Scientist: The target is a UDP-N-acetylglucosamine 2-epimerase from a hydrothermal vent metagenome, possibly just one domain. Our nanobody sits against helices and neighbouring loops. Both chains are numbered sequentially, without antibody numbering.

Target: MLGPVRQEVLSGYSNKSKFDKLNTKLKYFEDTQIVDDDYVQAATFSNTCRSKGVQGSHIDFLICAVAFRLKSEIFTTDNDFSYYEKHIPIQLFKM

Starting nanobody: QVQLVESGGGLVQAGGSLRLSCAASGSITGIVNMGWYRQAPGKQRELVATIWDDGTIRYADSVKGRFTISRDNAKNTVYLQMNSLKPEDTAVYYCRHYLLIYDDYESYWGQGTQVTVSS

Colleague: Every structure and outcome here is computed, with nothing measured in a lab. Replacements are always in the nanobody, and each round is compared with the parent, the best design so far.

Scientist: First comes R58L/Y105V. Arg58 in CDR2 hydrogen-bonds to the target's Lys71 backbone. Tyr105 in CDR3 hydrogen-bonds to target Gln41 and rests against Thr44, Phe45 and Pro89.

Colleague: The modelled interaction gets much weaker, with no reliable pose. Neither new side chain can hydrogen-bond, and valine covers less surface, so either replacement could be responsible.

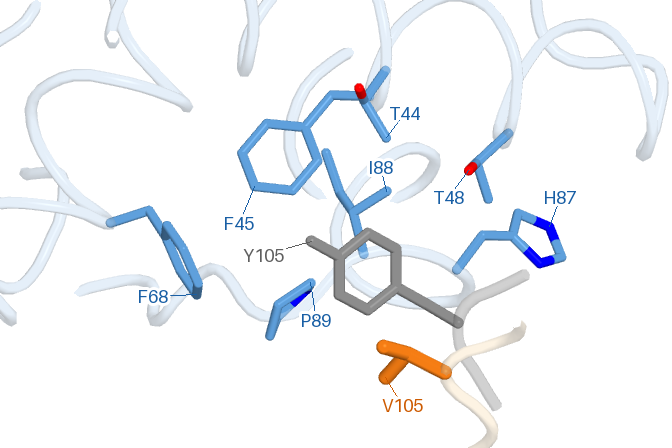
Y105V overlaid on the parent's pose near target Thr44, Phe45 and Pro89, with the old side chain gray, the new orange and the target blue. Here and below, any dashes link polar atoms that lie close in one sampled model; the text counts only contacts that most of the models share.

Scientist: And V32I? Val32 in CDR1 lies against the target's Phe68 and Pro89.

Colleague: The modelled interaction is essentially unchanged, so the parent stays. Isoleucine keeps those contacts, suggesting room for another carbon, though the binder's Glu106 loses its salt bridge to target Lys52.

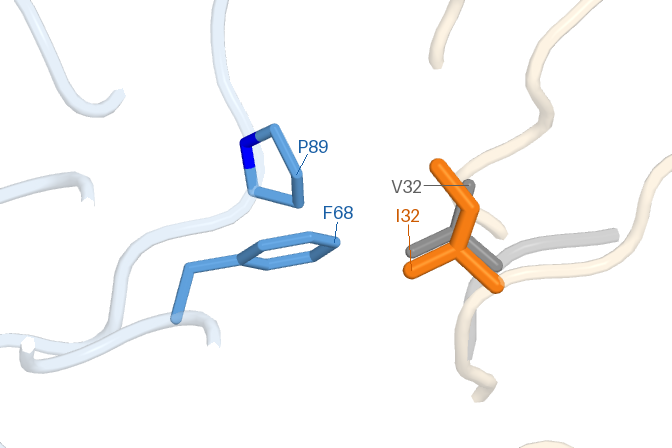
V32I beside target Phe68 and Pro89.

Scientist: What about D54S/R58T? Asp54 in CDR2 forms a salt bridge with target Lys71, whose backbone Arg58 holds.

Colleague: That makes the modelled interaction far weaker and leaves the pose uncertain. Short, neutral side chains probably cannot grip that lysine, although their effects aren't separable here.

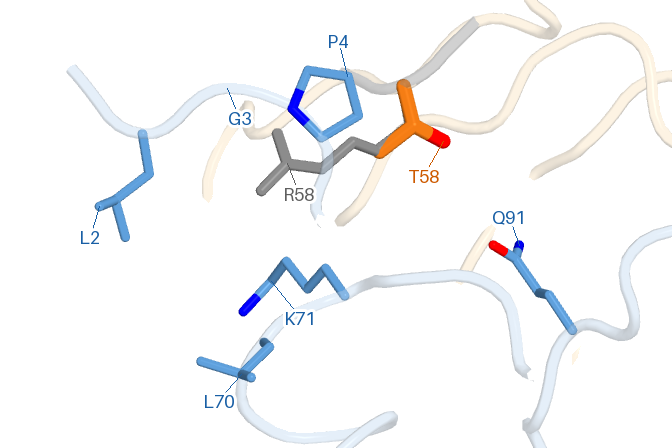
R58T overlaid on the parent's pose near target Leu70, Lys71 and Gln91.

Scientist: Next is Y98W. Tyr98 in CDR3 hydrogen-bonds to the target backbone at Glu85 and Ile88, and leans on Ile88 and Pro89.

Colleague: The modelled interaction weakens sharply. Tryptophan is bulkier and lacks the hydroxyl, but without a dependable pose, the contacts offer no explanation.

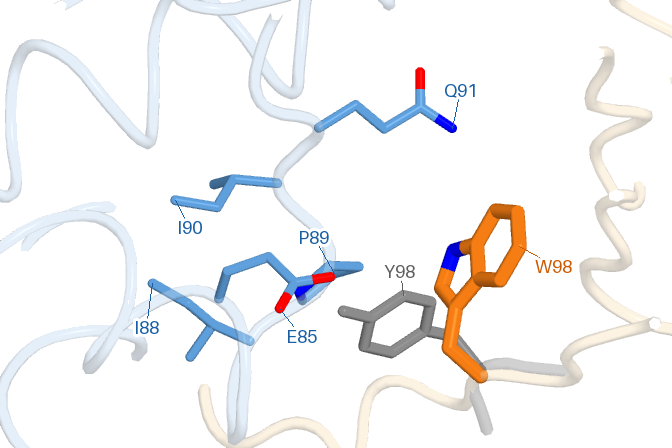
Y98W overlaid on the parent's pose near target Glu85, Ile88 and Pro89.

Scientist: How about Y98S/S107R, changing that tyrosine along with Ser107, which grazes target Lys86?

Colleague: We get a weaker modelled interaction and no settled pose. Serine gives up the ring's packing, and arginine may bring positive charge near the lysine. Either might hurt.

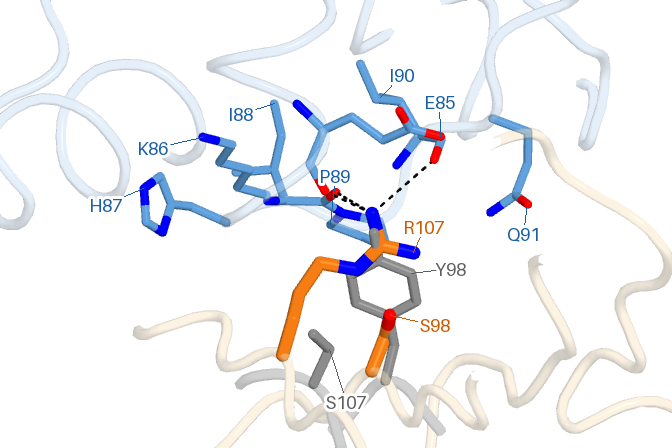
Y98S/S107R near target Lys86, Ile88 and Pro89.

Scientist: Then R96K/Y105H? Arg96 in CDR3 has a salt bridge to target Glu85 and bonds to its backbone, while Tyr105 spans target Gln41, Thr44, Phe45 and Pro89.

Colleague: The modelled interaction gets weaker, and the placement is unreliable. Keeping a charge and a ring isn't enough, perhaps because lysine lacks arginine's hydrogen-bonding geometry or histidine lacks tyrosine's reach.

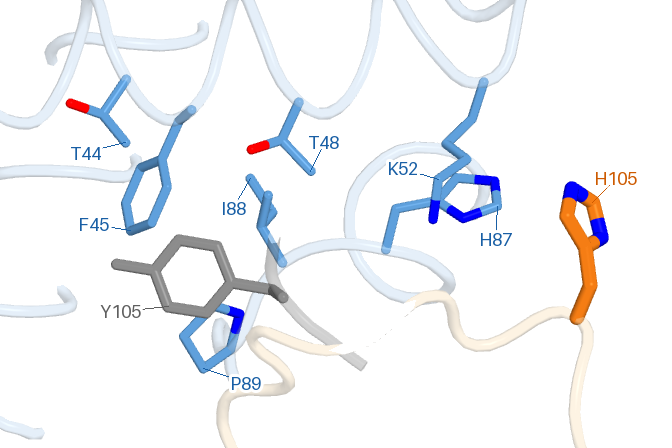
Y105H overlaid on the parent's pose near target Thr44, Phe45 and Pro89.

Scientist: What does D54Q do alone, at the aspartate paired with target Lys71?

Colleague: It greatly weakens the modelled interaction, leaving no trustworthy pose. Glutamine is polar but neutral and longer, which suggests the compact negative charge matters.

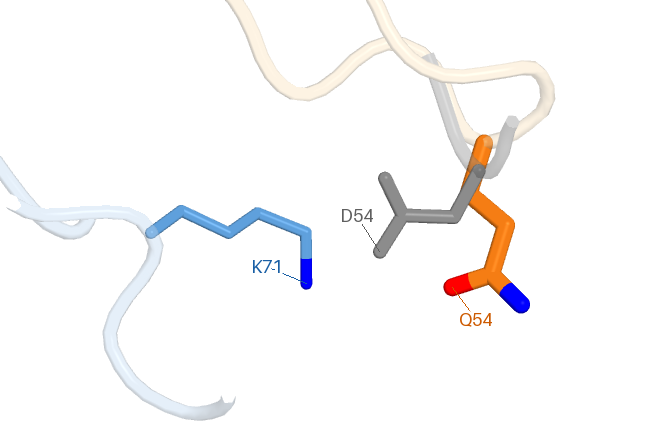
D54Q overlaid on the parent's pose beside target Lys71.

Scientist: And D54T/R96Y? The old residues pair with target Lys71 and Glu85, respectively.

Colleague: Far weaker is the modelled result, with the pose unresolved. Neither replacement can form a salt bridge, a plausible cause that I can't assign to one position.

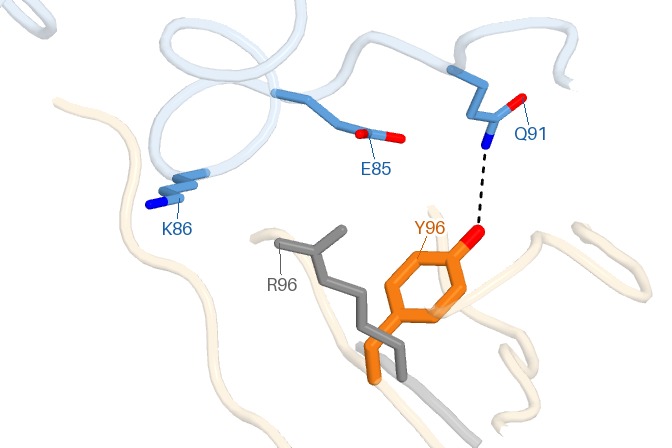
R96Y near target Glu85, Lys86 and Gln91.

Scientist: Now I101T/D104L, in CDR3. Ile101 has no consistent target contact, and Asp104 just brushes target Ser51.

Colleague: The modelled interaction gets much stronger, making this the parent. Thr101 remains uninvolved, while Leu104 settles against target Asn47 and Thr48. The binder's Tyr105 gains a backbone hydrogen bond to Thr48, and its Thr50 stops packing against target Gln91. Leucine probably covers this helix better than a carboxylate, though neither replacement is isolated.

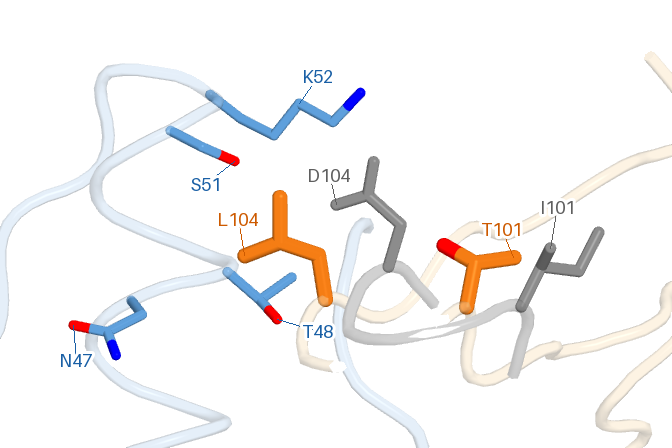
I101T/D104L near target Asn47, Thr48 and Ser51.

Scientist: What of D103R/Y105R? Asp103 skims target Thr44 and Thr48, and Tyr105 now engages Thr48 alongside its earlier partners.

Colleague: The modelled interaction becomes much weaker, without a credible pose. Flexible, charged arginine may suit the tyrosine's fairly hydrophobic patch poorly, and the charge reversal at 103 could contribute.

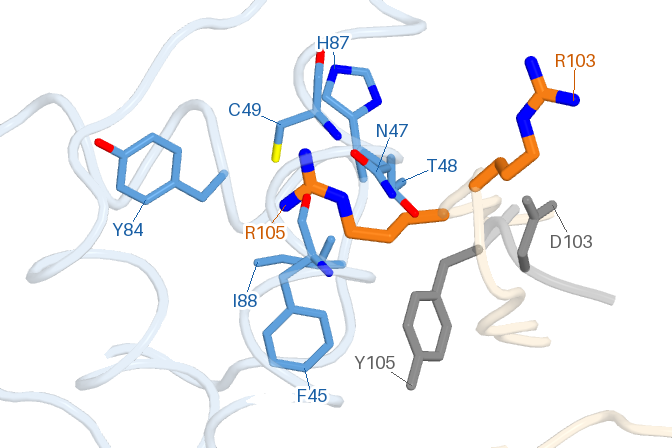
D103R/Y105R overlaid on the parent's pose near target Phe45, Asn47 and Thr48.

Scientist: Consider W52F. Trp52 in CDR2 presses against target Phe68 and Lys71.

Colleague: A far weaker modelled interaction follows, with uncertain placement. Phenylalanine's smaller ring may be unable to cover both residues.

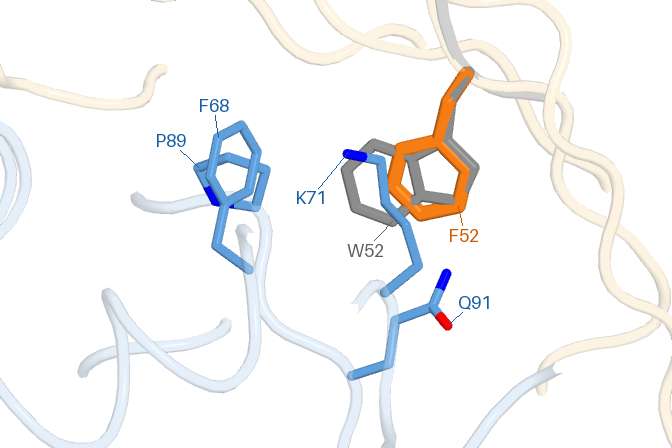
W52F overlaid on the parent's pose near target Phe68 and Lys71.

Scientist: And D54Y/E106Y? Asp54 pairs with target Lys71, and Glu106 in CDR3 with target Lys52.

Colleague: The modelled interaction weakens greatly, and no convincing pose emerges. Both lysines lose their acidic partners, though losing Asp54 might be enough.

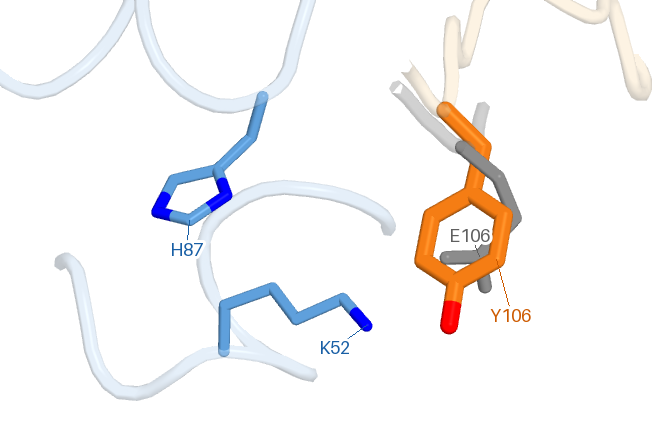
E106Y overlaid on the parent's pose near target Lys52 and His87.

Scientist: How does N33T fare? Asn33 in CDR1 only brushes target Pro89.

Colleague: It strengthens the modelled interaction and joins the parent. Thr33 is equally peripheral, but the binder's Trp52 now meets target Gln91 and its Tyr98 meets His87, while its Val32 leaves Pro89. The benefit may be indirect, through repositioned neighbours.

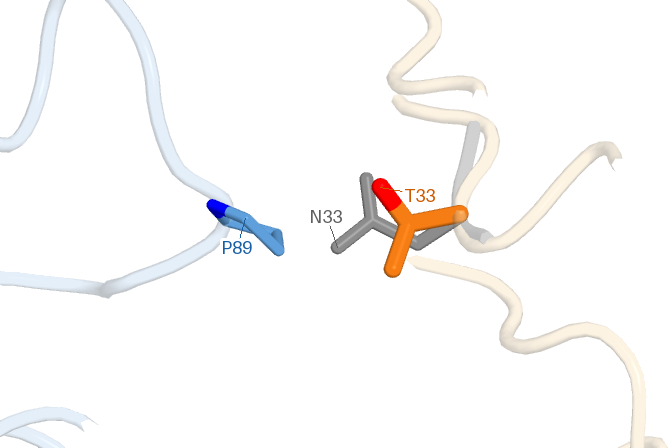
N33T beside target Pro89.

Scientist: What happens with D54L, at the salt bridge to target Lys71?

Colleague: The modelled interaction gets far weaker. Leu54 finds no lasting target contact. Its branching resembles aspartate's, so the missing charge is the likely reason.

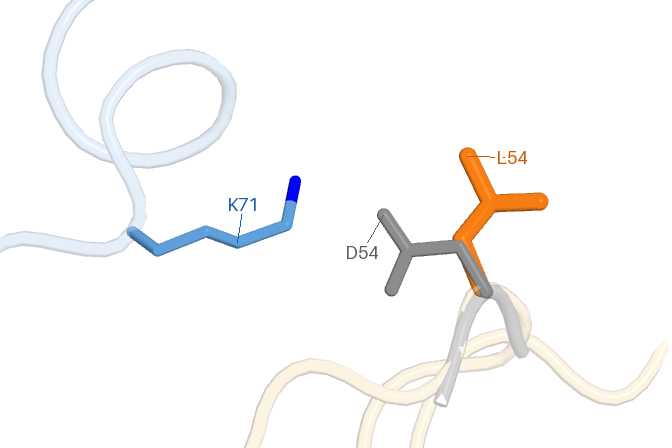
D54L beside target Lys71.

Scientist: Next, Y98F/Y102D. Tyr98 bonds to the target's Glu85 and Ile88 backbone and contacts His87, Ile88 and Pro89. Tyr102 in CDR3 has no regular partner.

Colleague: Here the modelled interaction gets stronger, and both carry forward. Phe98 keeps the packing without the hydrogen bonds, and Asp102 stays uninvolved. The hydroxyl seems dispensable, but the contacts don't explain the gain or say which replacement supplies it.

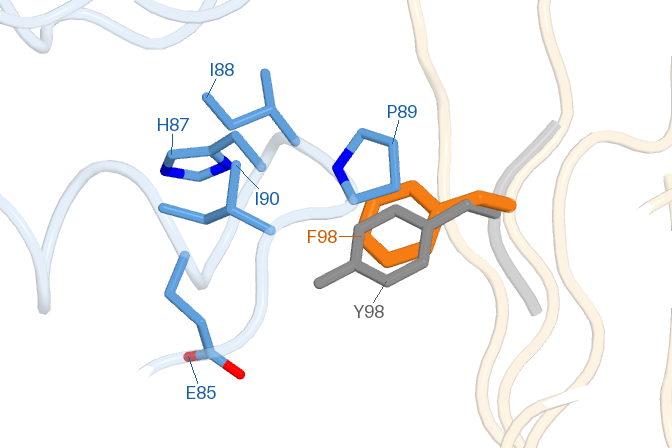
Y98F near target His87, Ile88 and Pro89.

Scientist: And R58D/D103S? Arg58 lies along target Lys71 and bonds to its backbone, while Asp103 grazes target Thr44.

Colleague: That gives a much weaker modelled interaction. Asp58 only skims target Lys71 and Gln91, and Ser103 still grazes Thr44. I suspect the lost arginine, since an aspartate side chain cannot donate its hydrogen bond.

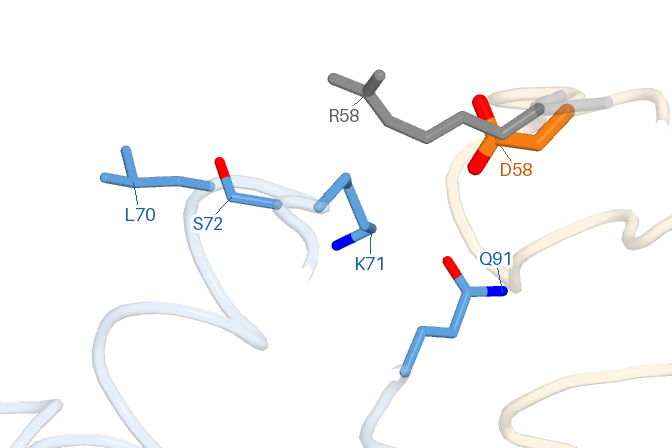
R58D near target Lys71 and Gln91.

Scientist: What about T50S/Y105E? Thr50 in CDR2 hydrogen-bonds to target Gln91, and Tyr105 covers target Gln41, Thr44, Phe45, Thr48 and Pro89.

Colleague: The modelled interaction is far weaker, with no dependable pose. Serine keeps a hydroxyl, so exchanging the ring for a charge looks the likelier cause.

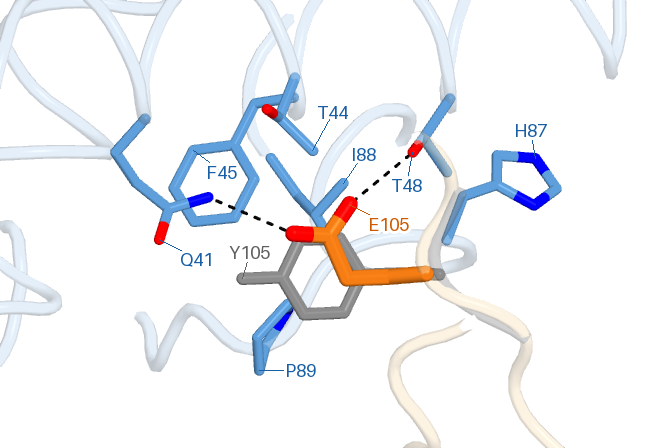
Y105E overlaid on the parent's pose near target Gln41, Phe45 and Thr48.

Scientist: Now F98W, where phenylalanine rests on target His87, Ile88 and Pro89?

Colleague: The modelled interaction holds about level, and the parent stays. Trp98 keeps those contacts, though the binder's Arg96 loses its bond to the target's Glu85 backbone and its Tyr105 stops packing against Thr48. Tryptophan was costly here in the starting design, so tolerance apparently depends on the surrounding sequence.

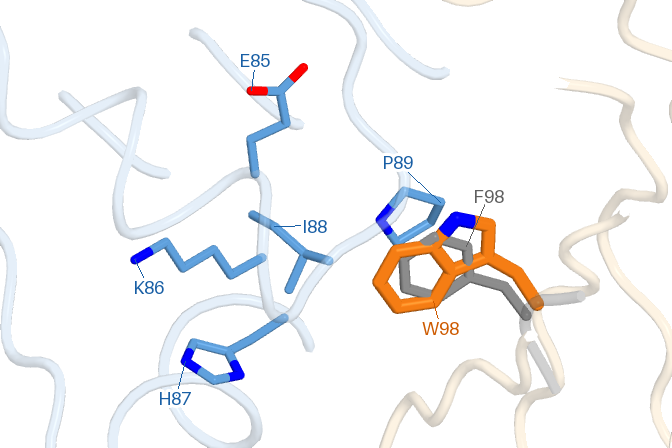
F98W near target His87, Ile88 and Pro89.

Scientist: And T50R, replacing the threonine bonded to target Gln91?

Colleague: There is no real change in the modelled interaction, so it isn't kept. Arg50 lightly touches target Pro89, Ile90 and Gln91, and the binder's Trp52 loses contact with Gln91. Threonine's hydrogen bond seems inessential.

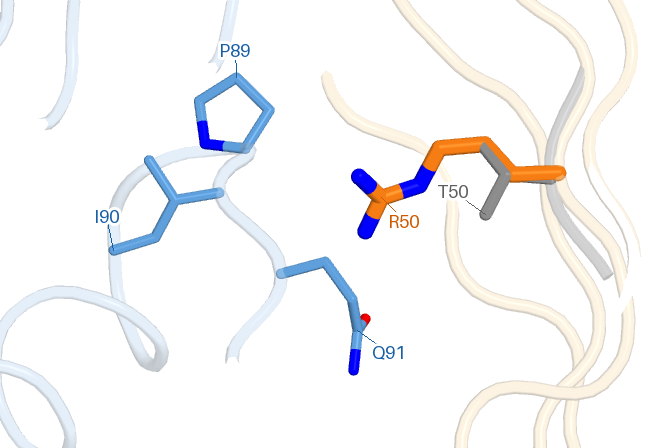
T50R near target Pro89, Ile90 and Gln91.

Scientist: Which design is best overall?

Colleague: The one carrying N33T/Y98F/I101T/Y102D/D104L. Its modelled interaction is much stronger than at the start, and its interface is confidently predicted.

Final nanobody: QVQLVESGGGLVQAGGSLRLSCAASGSITGIVTMGWYRQAPGKQRELVATIWDDGTIRYADSVKGRFTISRDNAKNTVYLQMNSLKPEDTAVYYCRHFLLTDDLYESYWGQGTQVTVSS

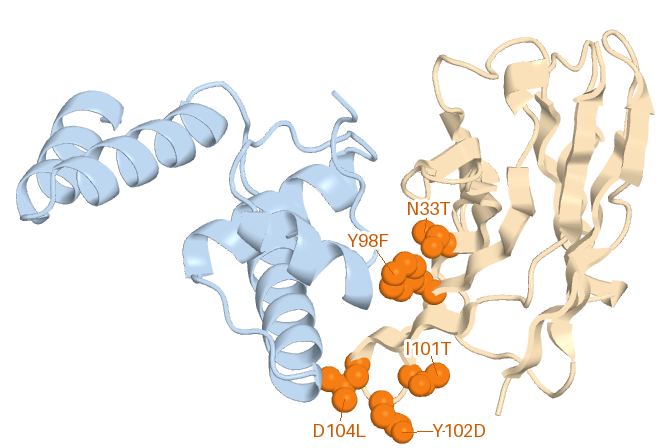
The final complex, with the target pale blue, the nanobody pale orange and side chains differing from the start as orange spheres.

Scientist: So what does this target want from a binder?

Colleague: In CDR2, the predictions favor surrounding target Lys71 with acidic Asp54, Arg58 bonding to its backbone, and the broad ring of Trp52, which also covers target Phe68.

In CDR3, they favor an aromatic residue at 98 against target His87, Ile88 and Pro89, with Leu104 and Tyr105 along the helix bearing target Thr44 and Thr48. The best design also has Arg96 bonding to the target's Glu85 and Lys86 backbone, and Glu106 facing target Lys52. Evidence for 58, 96 and 104 through 106 comes only from paired replacements.

Threonine is favored at binder position 33, while 32 and 50 allow some variation. The predictions argue against removing the charge at 54 or shrinking Trp52 and, less directly, against shortening Arg58 or putting small or charged side chains in place of Tyr105.